Side-chain swaps in a minibinder against PCu(A)C

The target is the copper chaperone PCu(A)C from Halieaceae. The site is a stretch of strands and neighboring loops, which a 66-residue minibinder meets mainly with its second and third helices.

Target sequence: MFRRFLSALAAALVSVAVPAADEPDISGESGIAIESAWVRALPPTVKNTAAYLAVTNNSESAQAVVAARSDVAAKVEIHTTVHQDGMVRMQQLPGVALAQGETVAFAPGGTHLMLLGLAYPLVPGDEVELCLVFATGSEACTTAQVRRDEGGGHQHH

Starting binder: MKEELSKEEYEKYYDLLKEAAKKGDKERFYKIINELEKKVKKMGKKARDQFFDLNIMLGTLLEYGI

Predicted complex (target, then binder):
């Protein structure tokens, strides 16, 4: 709640100085902000890859991401990395809950989007659209950069 | 401390994981992944990114056959 008032205030008054940090991007779903979206570049013979982002629920209610999509992939699944009995495994999730005011990171070594059946090879510098689908049926979309790794530039942690 | 897997190390793990994935040998696949994760935890961030590359590429081969 407090940060929502701050966001409205910032929209009203201040374009005076933009720091080097990336601004939150609110697109599609009311009160949802998606930031720092990127897709991992893998060898061109690989038809599957992972995407990462941070999503913040600035709405007045709990939300859940239940699906995702992108025009560059036949299917997008939500996966996470689990450490179980000293082993690392990927596991598909049916969804990701977002409490009011919560930011959830989809990051390497954790929860991520799996892009399956890429229509064409993705190379560093490409941009692709990623959309999160919420339990309400609404979507929030962002532009993701294709990169080798999470380092460098405005691809932030 | 090494910042990344050498080309030889990367290709070794790629081949081992690919072989296990093609056979559908989940037990062997995850054993190799666990060994590699332990190794890259002692290394730089690029080595951890190489680990994620291999896990994604060959984990999907294991799980989906492609």
């Amino acid at each position: 709640m407090f940060r929502r008032f701050l966001s409205a205030l910032a929209a009203a008054l201040v374009s005076v100085a933009v720091p080097a940090a990336d601004e939150p991007d609110i697109s599609g779903e009311s009160g949802i902000a998606i930031e720092s979206a990127w897709v991992r570049a893998l060898p061109p013979t690989v038809k599957n890859t992972a995407a990462y982002l941070a999503v913040t629920n600035n709405s007045e209610s709990a939300q859940a991401v239940v699906a995702a999509r992108s025009d560059v992939a036949a299917k997008v699944e939500i996966h996470t990395t689990v450490h179980q009995d000293g082993m690392v495994r990927m596991q598909q999730l049916p969804g990701v809950a977002l409490a009011q005011g919560e930011t959830v990171a989809f990051a390497p070594g954790g929860t991520h989007l799996m892009l399956l059946g890429l229509a064409y090879p993705l190379v560093p510098g490409d941009e692709v659209e990623l959309c999160l689908v919420f339990a309400t049926g609404s979507e929030a979309c962002t532009t993701a950069q294709v990169r080798r790794d999470e380092g460098g530039g405005h691809q932030h942690h | 401390m090494k910042e990344e897997l050498s080309k030889e190390e990367y290709e070794k793990y790629y081949d081992l994981l690919k072989e296990a994935a093609k056979k559908g040998d989940k037990e062997r696949f995850y054993k190799i992944i666990n060994e590699l994760e332990k190794k890259v935890k002692k290394m730089g961030k690029k080595a951890r990114d190489q680990f994620f590359d291999l896990n994604i590429m060959l984990g999907t081969l294991l799980e989906y056959g492609i």

All structures and outcomes here come from computed predictions rather than measurements. Each trial swaps binder residues in the best design so far and is judged against that design.

1. The binder with E37→Y + N55→M is predicted to match the starting design. On helix 2, Y37 packs against target H83 and V88 but gives up the glutamate's hydrogen bond to H83. On helix 3, M55 reaches target R89 and M90, where asparagine makes little contact. Gains and losses may cancel, and neither swap is kept.

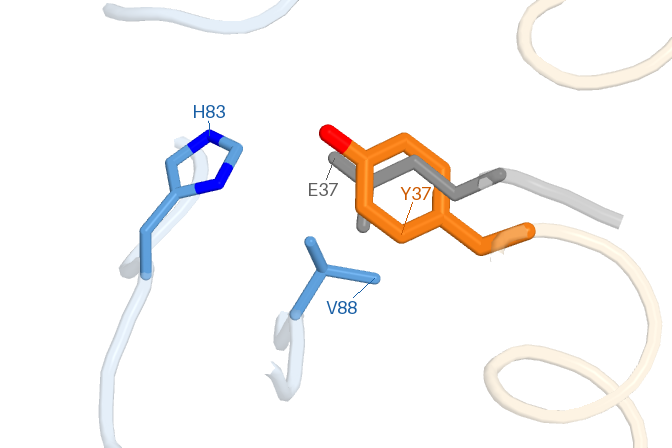
E37→Y beside target H83 and V88, with the old side chain gray, the new one orange and target residues blue. Throughout, dashed lines are the polar contacts of just the one model drawn; the discussion ignores those that don't recur across predictions.

2. The predicted effect of I56→W + T60→I on binding is detrimental, so both are dropped. On helix 3, I56 rests against target T49, A50 and M114, and T60 hydrogen-bonds to target N48. The variant cannot be placed reliably, but tryptophan may be too bulky, and an isoleucine side chain cannot make that bond.

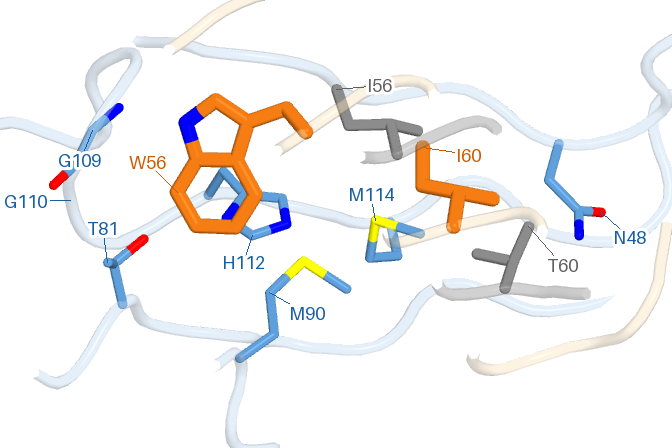
I56→W + T60→I among target residues including N48, M90, H112 and M114.

3. The computed affinity of the E27→F + I56→L variant comes out behind the start, which stays. E27, on helix 2, only grazes target M87, whereas I56 is well packed. Leucine's different branching may fit poorly, but with two swaps and an uncertain pose, the cause remains open.

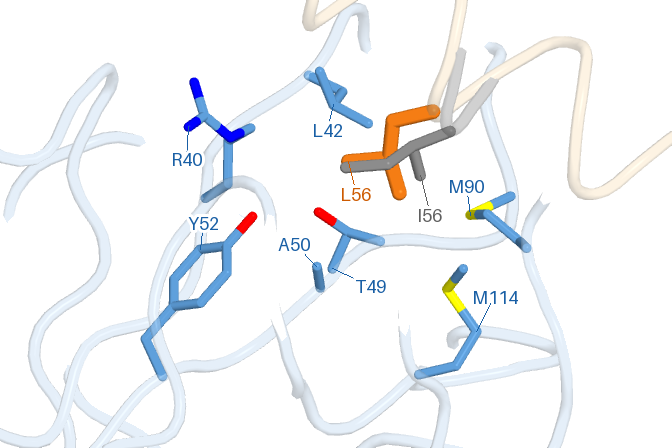
I56→L near target T49, A50, Y52 and M114.

4. N55→F is predicted to be highly favorable for binding. Asparagine hardly reaches target V88 and M90, while phenylalanine packs against M90. An aromatic ring suits methionine's nonpolar, sulfur-containing side chain, which probably outweighs losses elsewhere, including the salt bridge from binder D49 to target R40. F55 is carried forward.

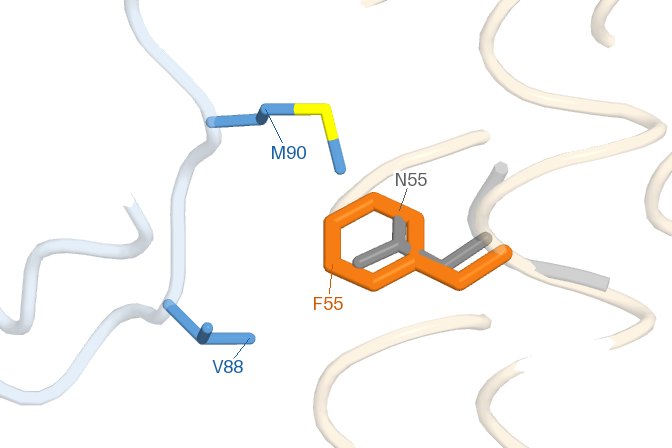
N55→F beside target V88 and M90.

5. The binder with I33→R is predicted to underperform the best design so far by a wide margin. I33, on helix 2, lightly touches target V88. No trustworthy pose emerges for the variant, though a long, charged side chain plausibly sits badly beside this nonpolar spot. I33 stays.

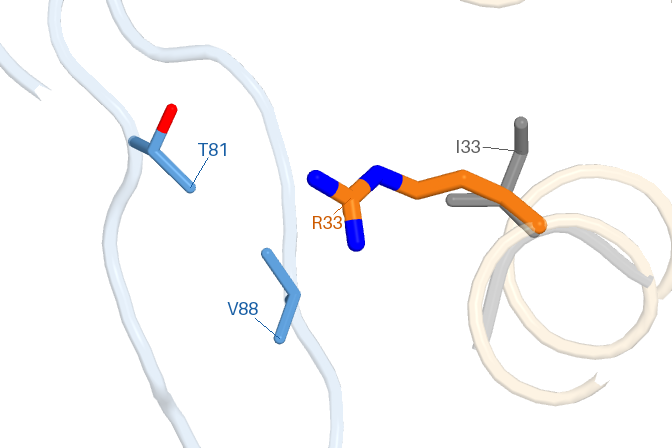
I33→R near target T81 and V88.

6. The modelled effect of F55→L on binding is strongly detrimental. Leucine still contacts target M90, so the contacts alone do not explain the drop. The broad, flat ring may offer a fit that a smaller hydrophobic group cannot, and F55 remains.

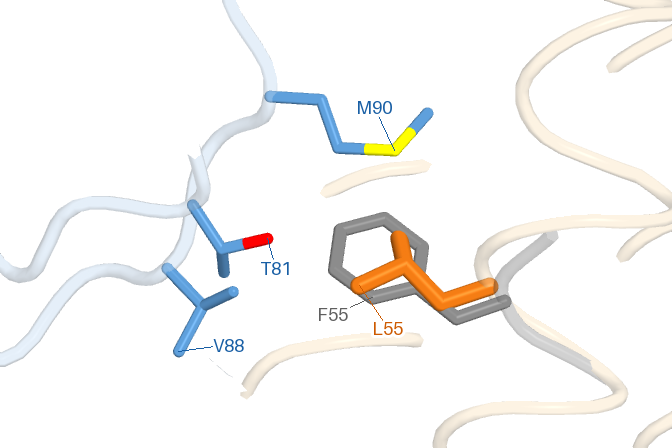
F55→L with target T81, V88 and M90.

7. The predicted affinity of the E37→L variant falls behind the best design so far. Leucine keeps the packing against target V88 but loses the hydrogen bond to H83. Tyrosine also loses that bond in trial 1, yet packs against H83 and comes with a second swap, so some engagement of the histidine may be what counts. E37 stays.

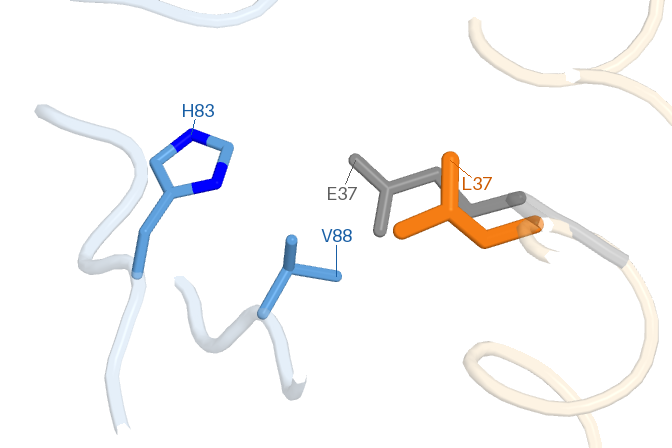
E37→L beside target H83 and V88.

8. N34→D + D49→I is predicted to be very unfavorable for binding and is discarded. N34, on helix 2, lies against target M87 and V88 and hydrogen-bonds to the V88 backbone. D49, on helix 3, sits by the target's acidic D149 and E150. The new pose is uncertain, but aspartate lacks asparagine's hydrogen-bond donor, and isoleucine may be ill suited to charged neighbors.

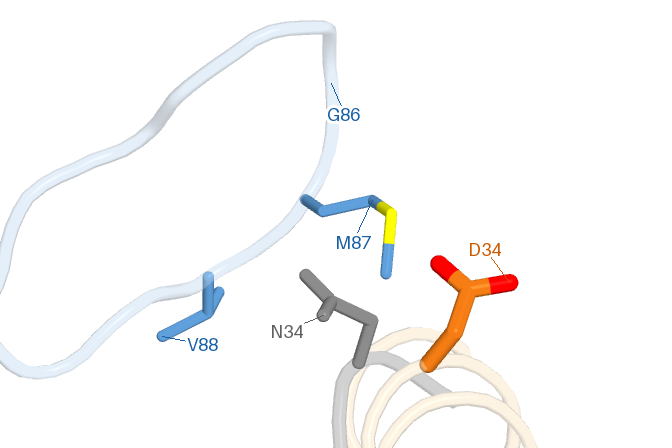
N34→D with target G86, M87 and V88.

9. The binder with F52→E + G59→T is expected to outbind the best design so far. On helix 3, E52 preserves phenylalanine's contact with target P108, hydrogen-bonds to the G109 backbone and reaches the positively charged R40. T59 packs against target M90, where glycine has no steady contact. Either swap could supply the gain, and both are carried forward.

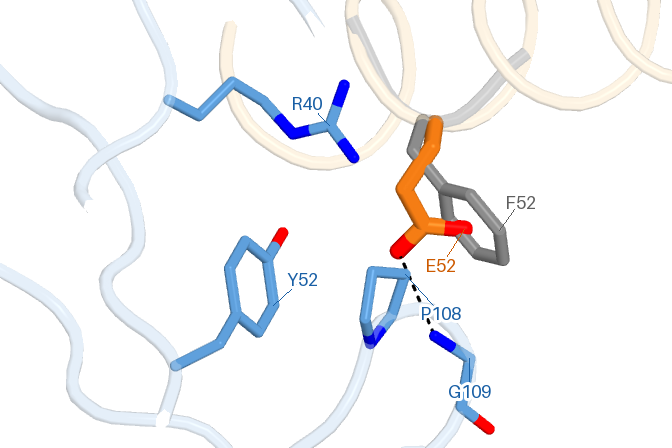
F52→E among target R40, Y52, P108 and G109.

10. The computed effect of I66→L on binding is neutral. The binder's last residue trades a backbone hydrogen bond to target N48 for packing against the same residue. The exchange appears even, and I66 is retained.

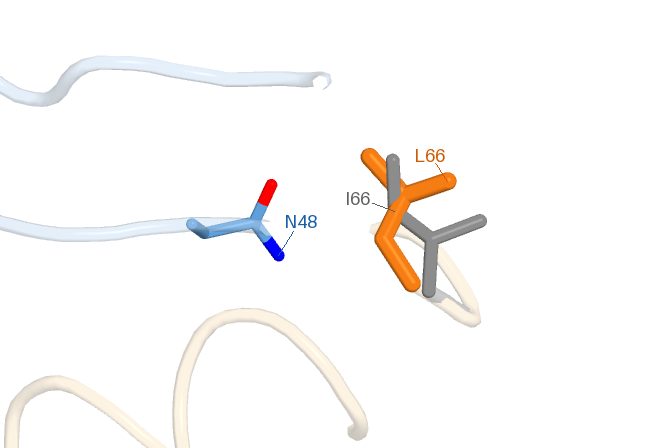
I66→L beside target N48.

11. The modelled affinity of the N34→L + I56→S variant comes out far behind, and neither swap is kept. Its placement is unreliable, so the reasons are tentative. Leucine cannot reproduce asparagine's hydrogen bond to the target V88 backbone, and serine is probably too small and polar to cover target T49, A50, H112 and M114.

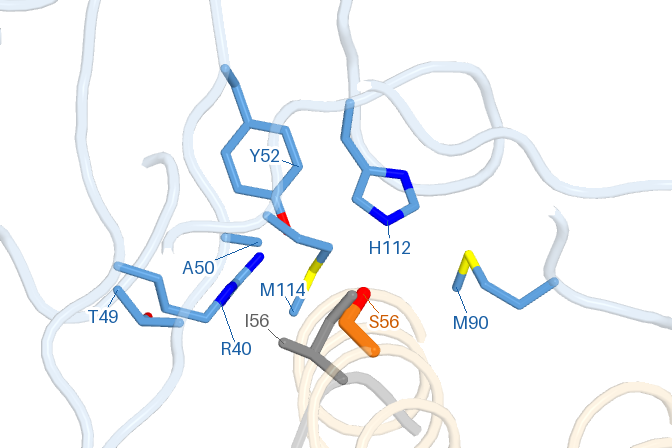
I56→S among target residues including T49, A50, H112 and M114.

12. D53→W + F55→Y is strongly unfavorable for predicted binding and is set aside. On helix 3, D53 forms a salt bridge with target R40, which tryptophan cannot replace. Tyrosine adds a polar hydroxyl to the ring that meets target M90. Either could hurt, and there is no dependable structure to consult.

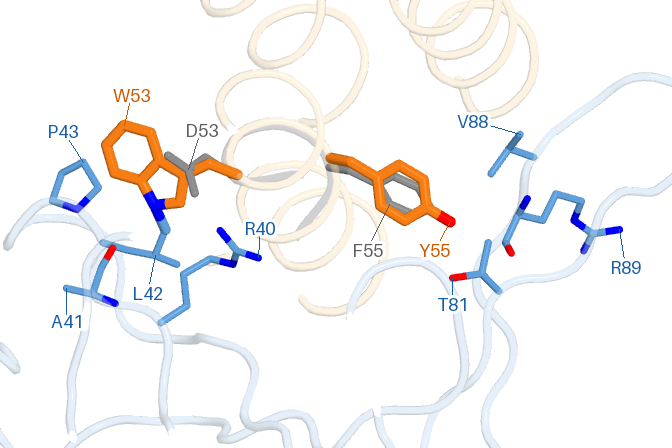
D53→W + F55→Y near target R40, L42, T81 and V88.

13. The binder with N34→G + M57→Y is predicted to fall far short of the best design so far. Glycine gives up the packing on target M87 and V88 and the bond to the V88 backbone. On helix 3, Y57 meets target L42 and V46 in place of methionine's P43 and V46, while binder T60 loses its hydrogen bond to target N48. Both helices may be seated less well, and the pair is dropped.

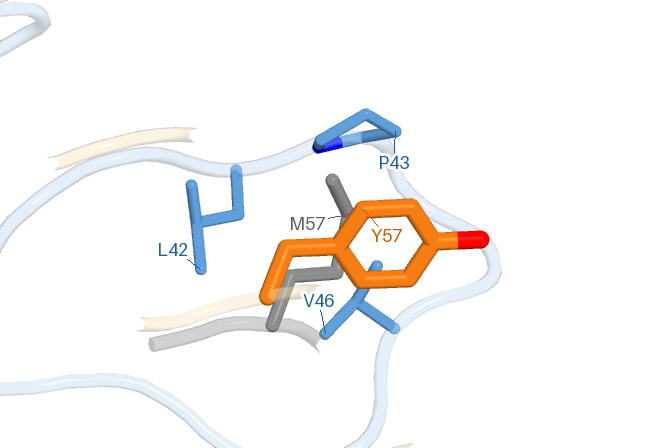
M57→Y beside target L42, P43 and V46.

14. The predicted effect of E3→D + K45→N on binding is neutral. Position 3, in a binder loop, makes no lasting target contact with either side chain. K45, on helix 3, merely brushes target G153, so asparagine probably has little to lose. Neither swap is adopted.

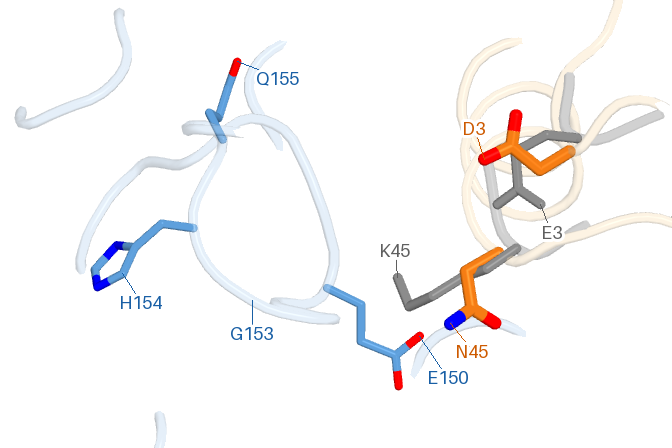
E3→D + K45→N with target E150, G153, H154 and Q155.

15. The computed affinity of the D49→N variant comes out ahead of the best design so far. Aspartate holds a negative charge close to target D149 and E150. Asparagine, similar in size but neutral, still packs against D149 and hydrogen-bonds to target R40 and the R148 backbone. Relief of repulsion and the new bonds probably both help, and N49 is carried forward.

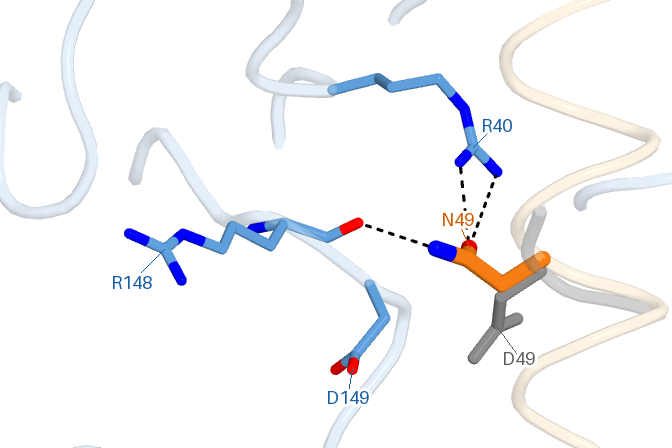
D49→N among target R40, R148 and D149.

16. F55→S + T59→S is predicted to be unfavorable for binding. F55 now covers target V88 and M90, with T59 also against M90, whereas the serines only skim the surface. Lost nonpolar packing is the likely cost, so F55 and T59 stay.

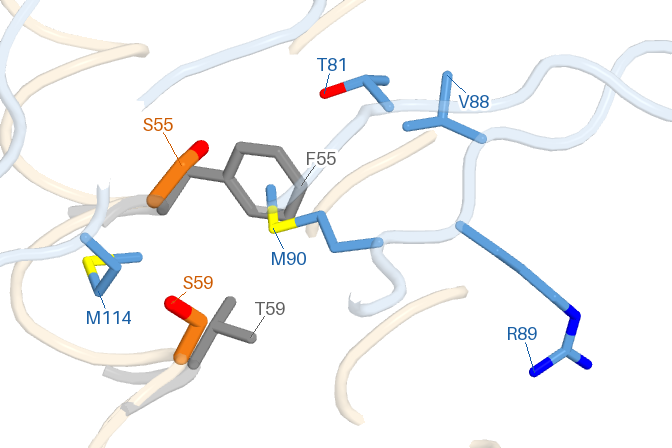
F55→S + T59→S near target V88, M90 and M114.

17. The binder with I33→L + I66→Q is predicted to outbind the best design so far. L33 packs against target V88, which isoleucine only grazes, and binder F55 gains contact with target R89. Q66 loses the backbone hydrogen bond to target N48 and makes only faint contact. This suggests L33 as the contributor, though no trial isolates it. Both are carried forward.

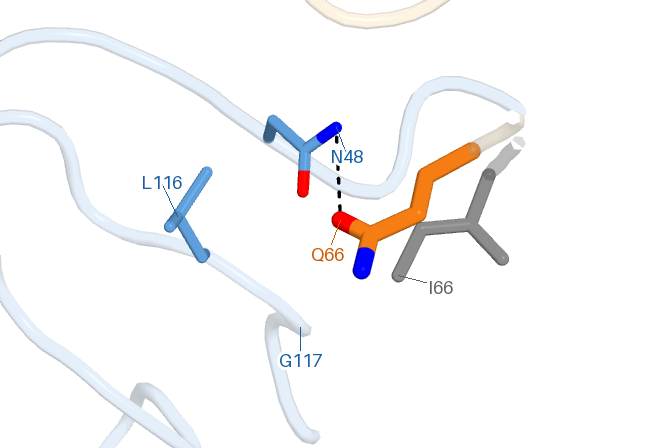
I66→Q with target N48, L116 and G117.

18. The modelled effect of Y30→I on binding is neutral. On helix 2, tyrosine leans on target R89, while isoleucine meets M87 instead, and binder E52 loses its bond to the target G109 backbone. The new packing may offset these losses. Y30 stays.

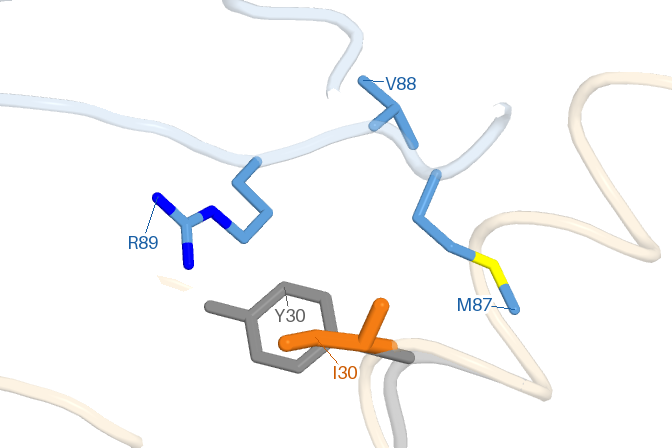
Y30→I beside target M87, V88 and R89.

The overall best is the design from trial 17, carrying I33→L + D49→N + F52→E + N55→F + G59→T + I66→Q. It is predicted to bind far better than the start, and its interface is modelled with confidence.

Final binder: MKEELSKEEYEKYYDLLKEAAKKGDKERFYKILNELEKKVKKMGKKARNQFEDLFIMLTTLLEYGQ

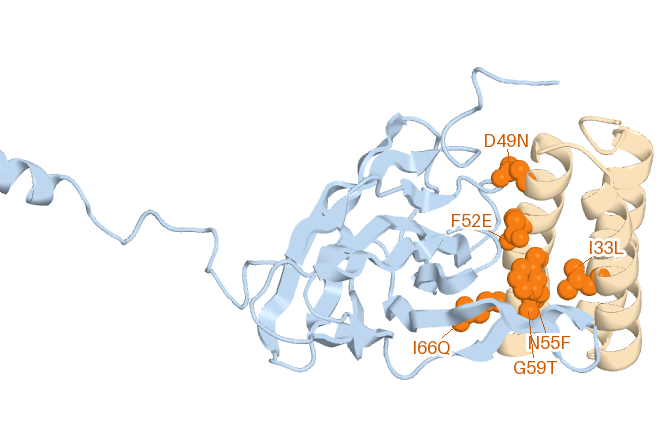
The whole final complex, with the target pale blue, the binder pale orange and side chains that differ from the start as orange spheres.

Against this target, the predictions favor nonpolar cover over V88 and M90. The clearest preference is phenylalanine at binder position 55, accompanied by L33 and T59, each of which arrives as part of a pair. Around target R40, they favor a neutral hydrogen-bonding residue at binder position 49, with D53 supplying a salt bridge and E52 bonding to the target G109 backbone.

The favored design also keeps hydrophobic I56 against target A50 and M114, M57 against target L42, P43 and V46, and N34 against target M87. Binder E37, T60 and Y64 hydrogen-bond to target H83, N48 and E77, respectively. Of these retained residues, only E37 is tested alone.

The predictions argue against arginine at 33, leucine at 37, a smaller side chain at 55 and negative charge at 49. Less certainly, since the evidence comes from paired swaps, they also discourage replacing N34, D53 or I56.